# Nanobody substitutions at the surface of an AlpA family regulator

The site on this AlpA family transcriptional regulator poses a mixed chemical problem. Nonpolar side chains on its strands and loops lie beside exposed backbone groups and charged helical residues, so a binder must cover oily surface while compensating polar groups for the water they lose.

Target sequence: MGEEEVPGPLVGAAEIQDMLGVSRSRFRQIILLPRFPKPFQKLIGGSVWLRSDVEAYIRDYRRPKPPADEDEQG

Starting nanobody (VHH): QVQLVESGGGLVQTGDSLRLSCAASGRTVSTYIMGWFRQAPGKERELVAAINSDGSRTYYADFAKGRFTISRDNAKNMLYLRMSSLKPEDTAVYYCAAITLGAGGGFSYDNAYWGQGTQVTVSS

The two are predicted to dock like this:
């Protein structure tokens, strides 16, 4: 399978930030929202989520992100 | 240190059931996410099922849904995988794993403890 490019079924903060296209600061805000899925497991070093729950959240509550090449002006 | 020992594999026929067991020992294994992975010849290791530390949440790969059941008994430090309706494509070495995050919070299977594996072979 082409898993090198695709995260596995369990995802942590870094993977979710990439999926959402947000900064660490914005990620910390998003995970506190009631509509964000509950973790699969809370750990001392961070939480782990089901990838499918995060994908459902994106499908149900997030607007499509603009293409990255339009946003990369700094 | 965590040590994991799988058992229960064998040669079975299409449609059969098997129950895999994993005996865990070491410090505080009851606090880990536990998982079953499998690796067929020439393929990458893939997650079959996972269960959180208190057993309240489970995950199943699509190929396992409806056929496999993960469970754990924290009093005995045991992890189980009941497999039913087995198919030839389920043929693989099955590994028990205790999964955690790295120190920086990154998720990686390199942060897991692994058993030695148990072979399951399903003939047509």
């Amino acid at each position: 399978m082409g898993e090198e490019e695709v995260p596995g079924p369990l995802v942590g903060a870094a993977e979710i930030q990439d999926m959402l296209g947000v900064s660490r600061s914005r990620f910390r805000q998003i995970i506190l929202l009631p509509r964000f899925p509950k973790p699969f497991q809370k750990l001392i070093g961070g939480s782990v989520w089901l990838r499918s729950d995060v994908e459902a959240y994106i499908r149900d509550y997030r607007r499509p992100k603009p293409p990255a090449d339009e946003d990369e002006q700094g | 240190q965590v040590q994991l020992v799988e058992s229960g594999g064998g040669l079975v026929q299409t449609g059969d059931s098997l129950r895999l067991s994993c005996a865990a020992s070491g410090r505080t294994v009851s606090t880990y996410i536990m998982g079953w992975f499998r690796q067929a010849p020439g393929k990458e290791r893939e997650l079959v099922a996972a269960i959180n530390s208190d057993g309240s949440r489970t995950y199943y790969a699509d190929f396992a849904k409806g056929r496999f059941t993960i469970s754990r008994d924290n009093a005995k430090n045991m992890l189980y995988l009941r497999m039913s309706s087995l198919k030839p494509e389920d043929t693989a070495v099955y590994y028990c794993a205790a999964i955690t995050l790295g120190a920086g919070g990154g998720f990686s299977y390199d942060n897991a403890y692994w058993g030695q594996g148990t072979q399951v072979t399903v003939s047509s």

All complexes are modeled and all outcomes predicted from them, with nothing measured. Numbering is sequential along each chain, and residues belong to the binder unless assigned to the target. Each variant is compared with the parent, the best design so far.

## Lys57

Lysine in place of Arg57 leaves the ranking essentially unchanged. In CDR2, arginine hydrogen-bonds to the backbone of target Lys38 and Pro39 and forms a salt bridge with target Asp53. Lysine keeps only the packing against target Phe40, which suggests that those polar contacts add little net benefit.

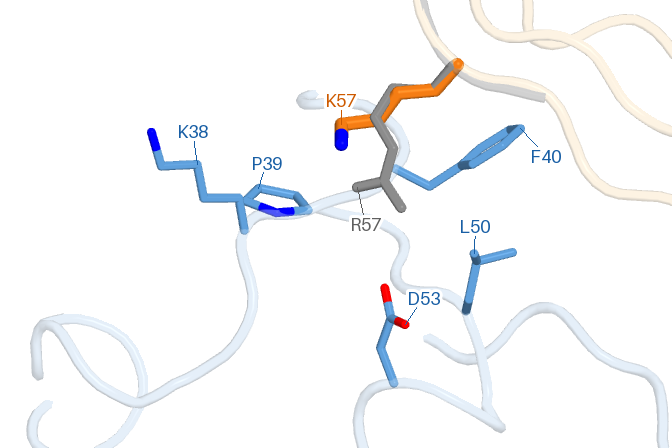
Lysine (orange) in place of Arg57 (gray), with target residues in blue, including Lys38, Pro39, Phe40 and Asp53. Each close-up shows one of several predicted models, with close polar atoms joined by dashes; some don't hold up in repeat predictions, and the text doesn't count them.

## Met101

With methionine in place of Leu101, predicted binding is about the same. Both CDR3 side chains cover target Leu43 and Val48. Methionine also reaches target Gly45 and Gly46, without evident gain.

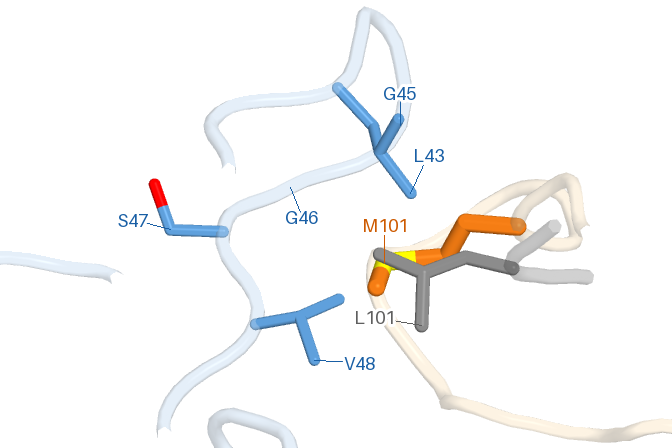
Methionine in place of Leu101, with target Leu43, Gly45, Gly46 and Val48.

## Asn33, Ser52 and Ala107

A variant with asparagine in place of Ile33, serine in place of Asn52 and alanine in place of Phe107 greatly underperforms in silico. In the parent, Ile33 of CDR1 rests against target Phe40, Gln41 and Val48, Asn52 hydrogen-bonds to the target Phe40 backbone, and Phe107 covers target Leu10 and Val48. The variant cannot be placed reliably. Lost nonpolar surface is a plausible cause, although no substitution is isolated.

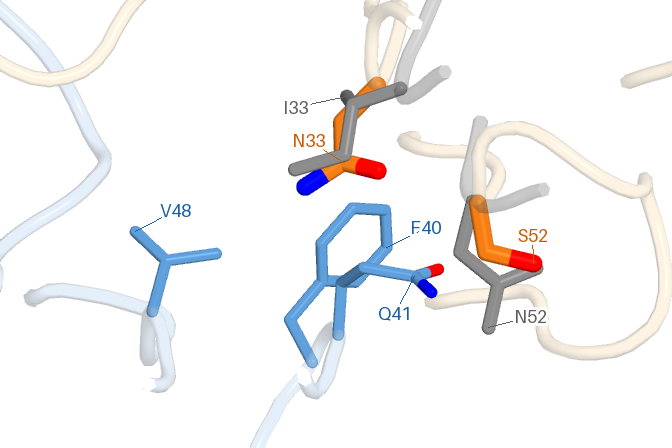
Asparagine in place of Ile33 and serine in place of Asn52, with target Phe40, Gln41 and Val48.

## Ser106

Serine in place of Gly106 ranks level with the parent. Glycine has no consistent partner, and serine only grazes target Ala14 and Glu15.

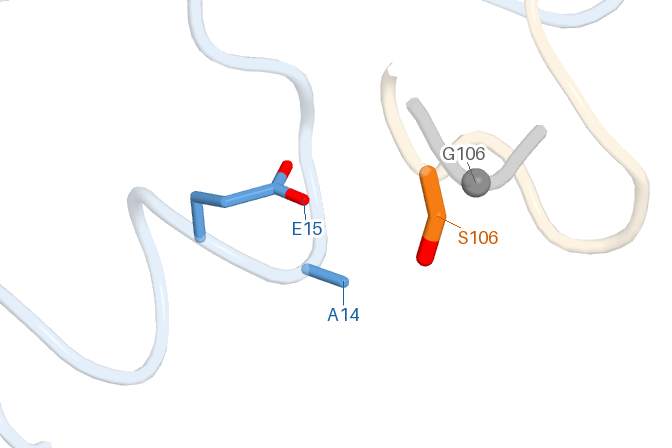
Serine in place of Gly106, with target Ala14 and Glu15.

## Asn31, Asp53, Asn54 and Phe99

Asparagine in place of both Thr31 and Asp54, aspartate in place of Ser53 and phenylalanine in place of Ile99 together leave predicted affinity similar. Position 53 trades a side-chain hydrogen bond to target Gln41 for packing but keeps its backbone bond. The other positions make little or no contact.

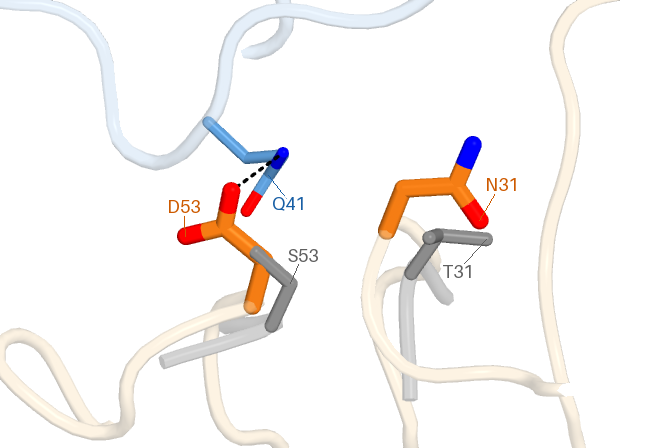
Aspartate in place of Ser53 and asparagine in place of Thr31, with target Gln41.

## Arg53, Lys57 and Thr59

Combining arginine in place of Ser53, lysine in place of Arg57 and threonine in place of Tyr59 makes no appreciable difference by the score. The backbone bond to target Gln41 persists, and threonine, like tyrosine, meets target Pro9 and Leu50. Losing the salt bridge, and the contact of Ala50 with target Phe40, appears tolerable.

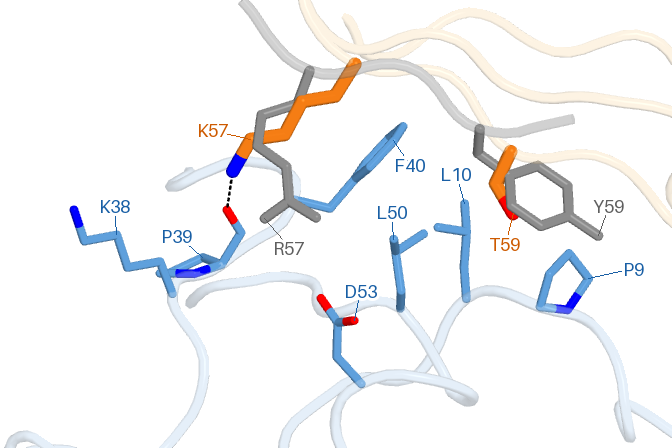
Lysine in place of Arg57 and threonine in place of Tyr59, with target Pro9, Pro39, Phe40, Leu50 and Asp53.

## Asn33, Arg52 and Gln101

With asparagine in place of Ile33, arginine in place of Asn52 and glutamine in place of Leu101, predicted binding is far weaker. No dependable pose emerges. Polar groups replace the hydrocarbon over target Phe40, Leu43 and Val48 and may be costly to bury, while arginine may crowd the space at position 52.

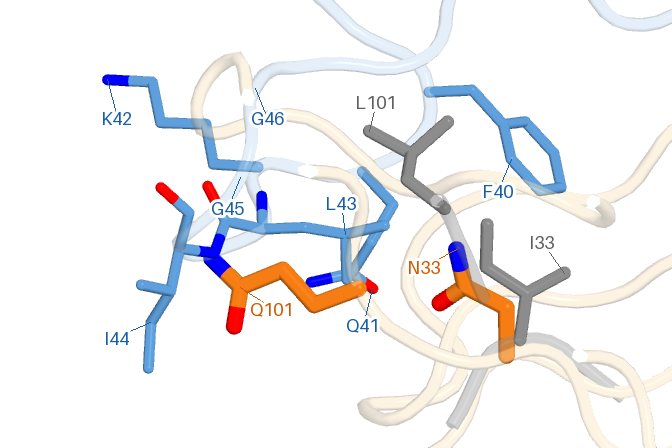
Glutamine in place of Leu101 and asparagine in place of Ile33, overlaid on the parent's pose beside target Phe40 through Gly46.

## Ser33, Tyr57, Gly59 and Arg101

Serine in place of Ile33, tyrosine in place of Arg57, glycine in place of Tyr59 and arginine in place of Leu101 rank far lower as a set. The binding geometry is uncertain, so new contacts cannot be assigned. This variant also lacks Ile33, which implicates that residue without separating it from the accompanying changes.

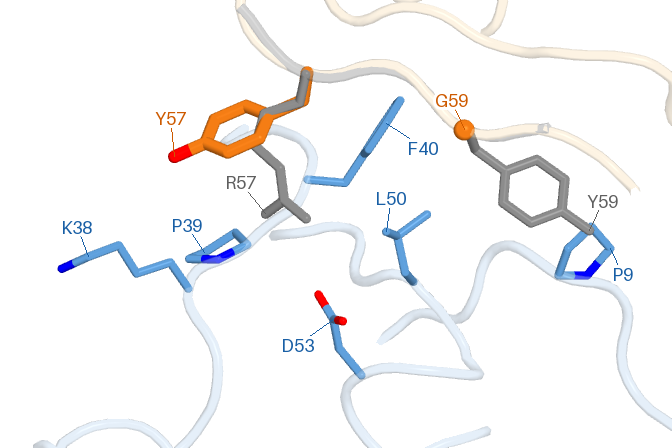
Tyrosine in place of Arg57 and glycine in place of Tyr59, overlaid on the parent's pose with target Pro9, Phe40, Leu50 and Asp53.

## Trp53, Lys57 and Arg105

A variant carrying tryptophan in place of Ser53, lysine in place of Arg57 and arginine in place of Gly105 outperforms the starting design in silico and succeeds it as parent. Tryptophan lies against target Gln41, which gains a hydrogen bond from the Thr31 backbone and loses packing from Asn52. Arg105 brushes target Glu15. Since Lys57 alone is neutral, the gain probably involves position 53, position 105 or both.

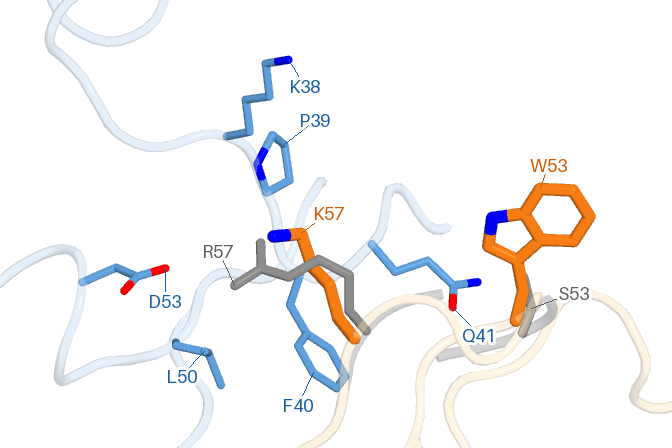
Lysine in place of Arg57 and tryptophan in place of Ser53, with target Pro39, Phe40, Gln41 and Asp53.

## Met101 with Trp53, Lys57 and Arg105

In this parent, methionine in place of Leu101 gives higher predicted affinity and is retained. Leucine here contacts target Gly46, whereas methionine only skims target Leu43 and Ile44, so the contacts do not explain the gain. The earlier neutral result suggests that the effect depends on the surrounding sequence.

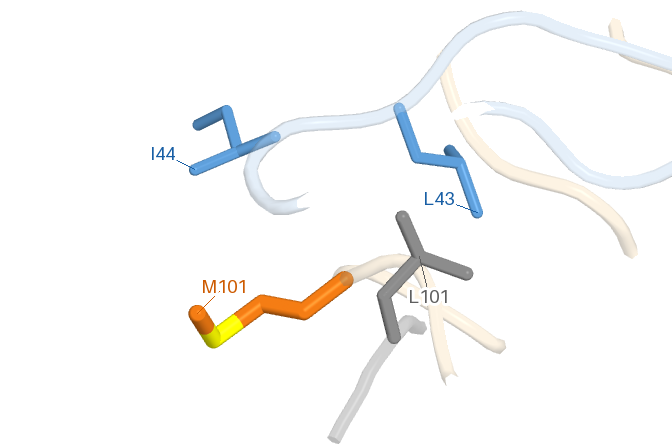
Methionine in place of Leu101, with the parent overlaid on the new pose near target Leu43 and Ile44.

## Ile50, His59, Ser101 and Leu105

Isoleucine in place of Ala50, histidine in place of Tyr59, serine in place of Met101 and leucine in place of Arg105 yield a variant far inferior by the score. Ile50 adds packing with target Pro9 and Leu10, but His59 loses target Pro9 and Leu105 has no stable contact. The backbone bond from Gly102 to target Ile44 disappears, as does the contact of Ile33 with target Val48. These losses may outweigh the added packing.

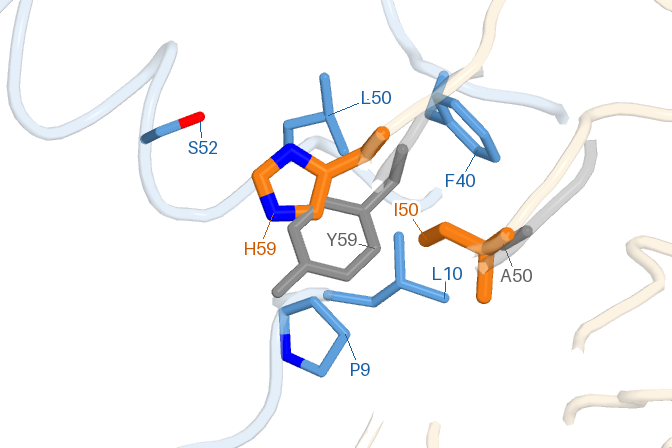
Isoleucine in place of Ala50 and histidine in place of Tyr59, with target Pro9, Leu10, Phe40 and Leu50.

## Gly100

Glycine in place of Thr100 ranks higher and is carried forward. Neither residue makes much contact itself, but Ile99 now meets target Leu43 and Gly104 forms a backbone hydrogen bond with target Ala13. Glycine permits more backbone conformations, which may let CDR3 settle against the target.

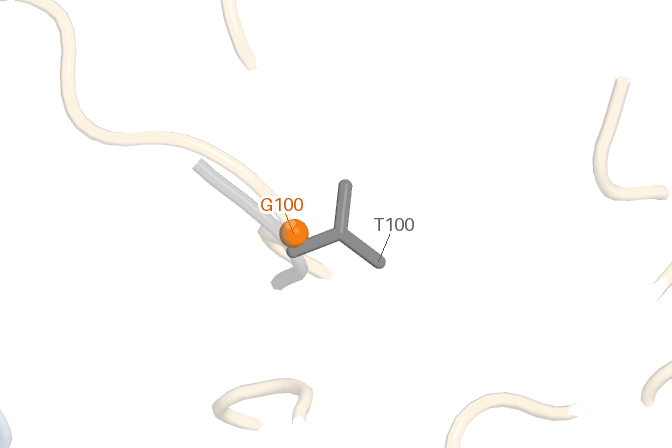
Glycine in place of Thr100, with no target residue near enough to draw.

## Lys53, Asn54, Ile102 and Ser106

With lysine in place of Trp53, asparagine in place of Asp54, isoleucine in place of Gly102 and serine in place of Gly106, predicted binding is stronger, and this variant becomes the parent. Ile102 keeps the backbone bond to target Ile44 and adds packing over target Gly45 and Gly46, whose lack of side chains allows a close approach. Gly100 also bonds to target Ile44 and Lys57 pairs with target Asp53, while Gly104 loses its bonds to the target helix. The gain cannot be assigned to one substitution.

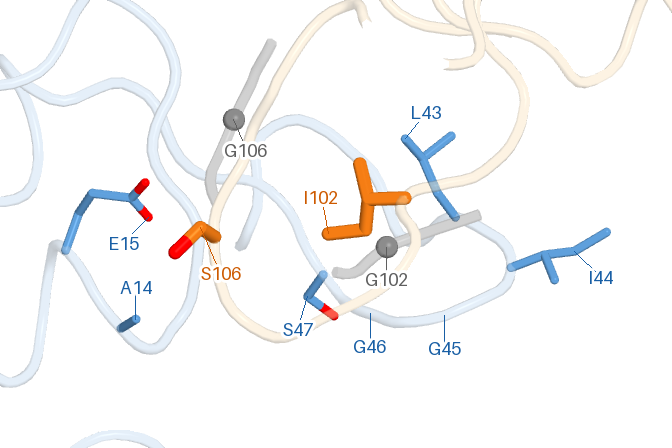
Isoleucine in place of Gly102 and serine in place of Gly106, with target Ala14, Glu15 and Leu43 through Ser47.

## Arg107

Arginine in place of Phe107 underperforms in silico. The phenyl ring covers target Leu10, Val11 and Val48, whereas arginine lies against target Glu15. Ile102 and Tyr109 take over part of the vacated patch, apparently without making up for the ring. The Lys57 salt bridge and Gly100 backbone bond are also lost.

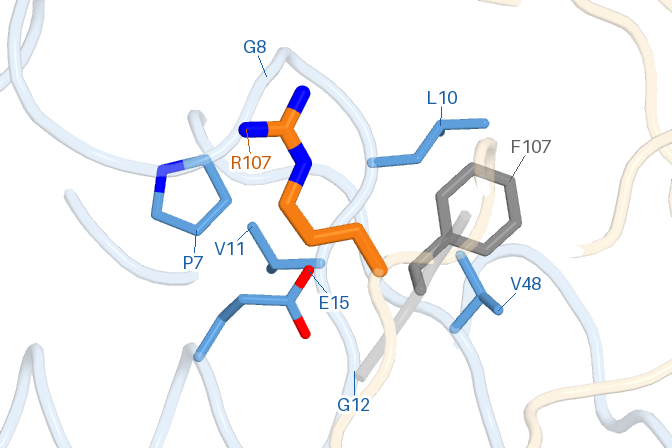
Arginine in place of Phe107, with target Leu10, Val11, Glu15 and Val48.

## Phe101

Phenylalanine in place of Met101 ranks alongside the parent, so methionine stays. Both nonpolar side chains rest on target Ile44, and the loss of the Gly100 backbone bond brings no evident net penalty.

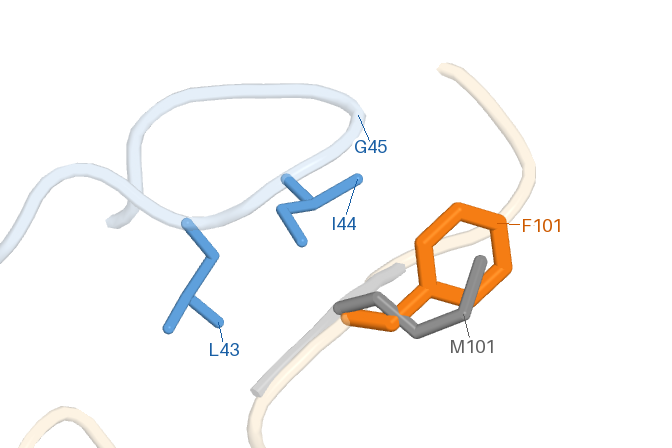
Phenylalanine in place of Met101, with target Leu43, Ile44 and Gly45.

## Glu32, Leu58, Trp59 and Lys107

For glutamate in place of Tyr32, leucine in place of Thr58, tryptophan in place of Tyr59 and lysine in place of Phe107, predicted affinity is far lower. The first three positions keep their partners, but Lys107 leaves the nonpolar patch and only just reaches target Glu5. The binder shifts, and positions 100 to 102 lose their bonds and packing with target Ile44. Removal of Phe107 is a likely contributor, given the result with arginine alone.

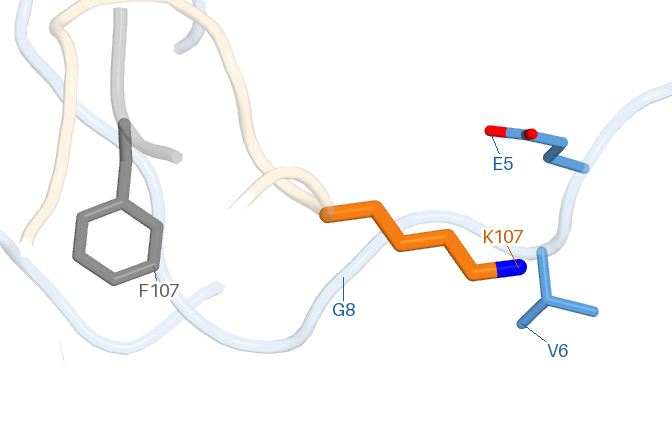
Lysine in place of Phe107, with the parent overlaid on the new pose near target Glu5, Val6 and Gly8.

## The resulting design and the target's preferences

The best design carries Lys53, Asn54, Lys57, Gly100, Met101, Ile102, Arg105 and Ser106. It ranks far higher than the start, and its interface is modeled with confidence.

Final sequence: QVQLVESGGGLVQTGDSLRLSCAASGRTVSTYIMGWFRQAPGKERELVAAINKNGSKTYYADFAKGRFTISRDNAKNMLYLRMSSLKPEDTAVYYCAAIGMIAGRSFSYDNAYWGQGTQVTVSS

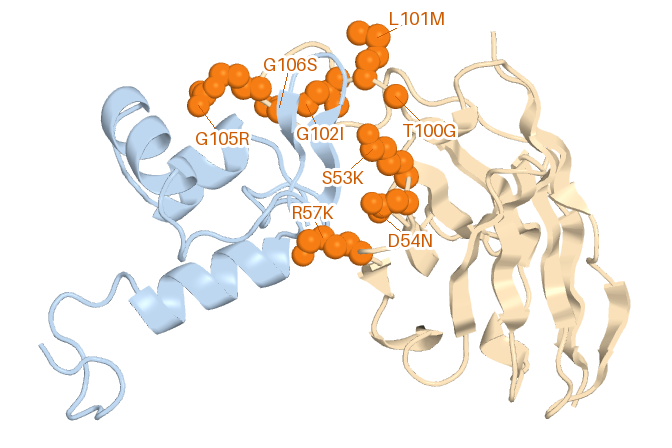
The final complex, with the target pale blue, the binder pale orange and side chains that differ from the start as orange spheres.

The predictions favor nonpolar cover bordered by backbone hydrogen bonds. Phe107, over target Leu10, Val11 and Val48, has the most direct support. Ile33, against target Phe40, Gln41 and Leu43, appears important but is only replaced in combinations. Beside it, Asn52 bonds to the target Phe40 backbone.

In CDR3, the predictions favor glycine at 100, methionine or phenylalanine at 101 and, as part of a combination, isoleucine at 102, with the loop backbone bonded to target Ile44. Arg105 bonds to target Ala13, Ala14 and Gln17, although it sits near the like charge of target Arg24.

CDR2 appears more permissive. Position 53 bonds to target Gln41 through its backbone and accepts varied side chains, position 57 takes lysine or arginine near target Phe40 and Asp53, and tyrosine or threonine at 59 covers target Pro9 and Leu50. The predictions argue against a positive charge at 107, and against combinations that put polar side chains at 33 or 101.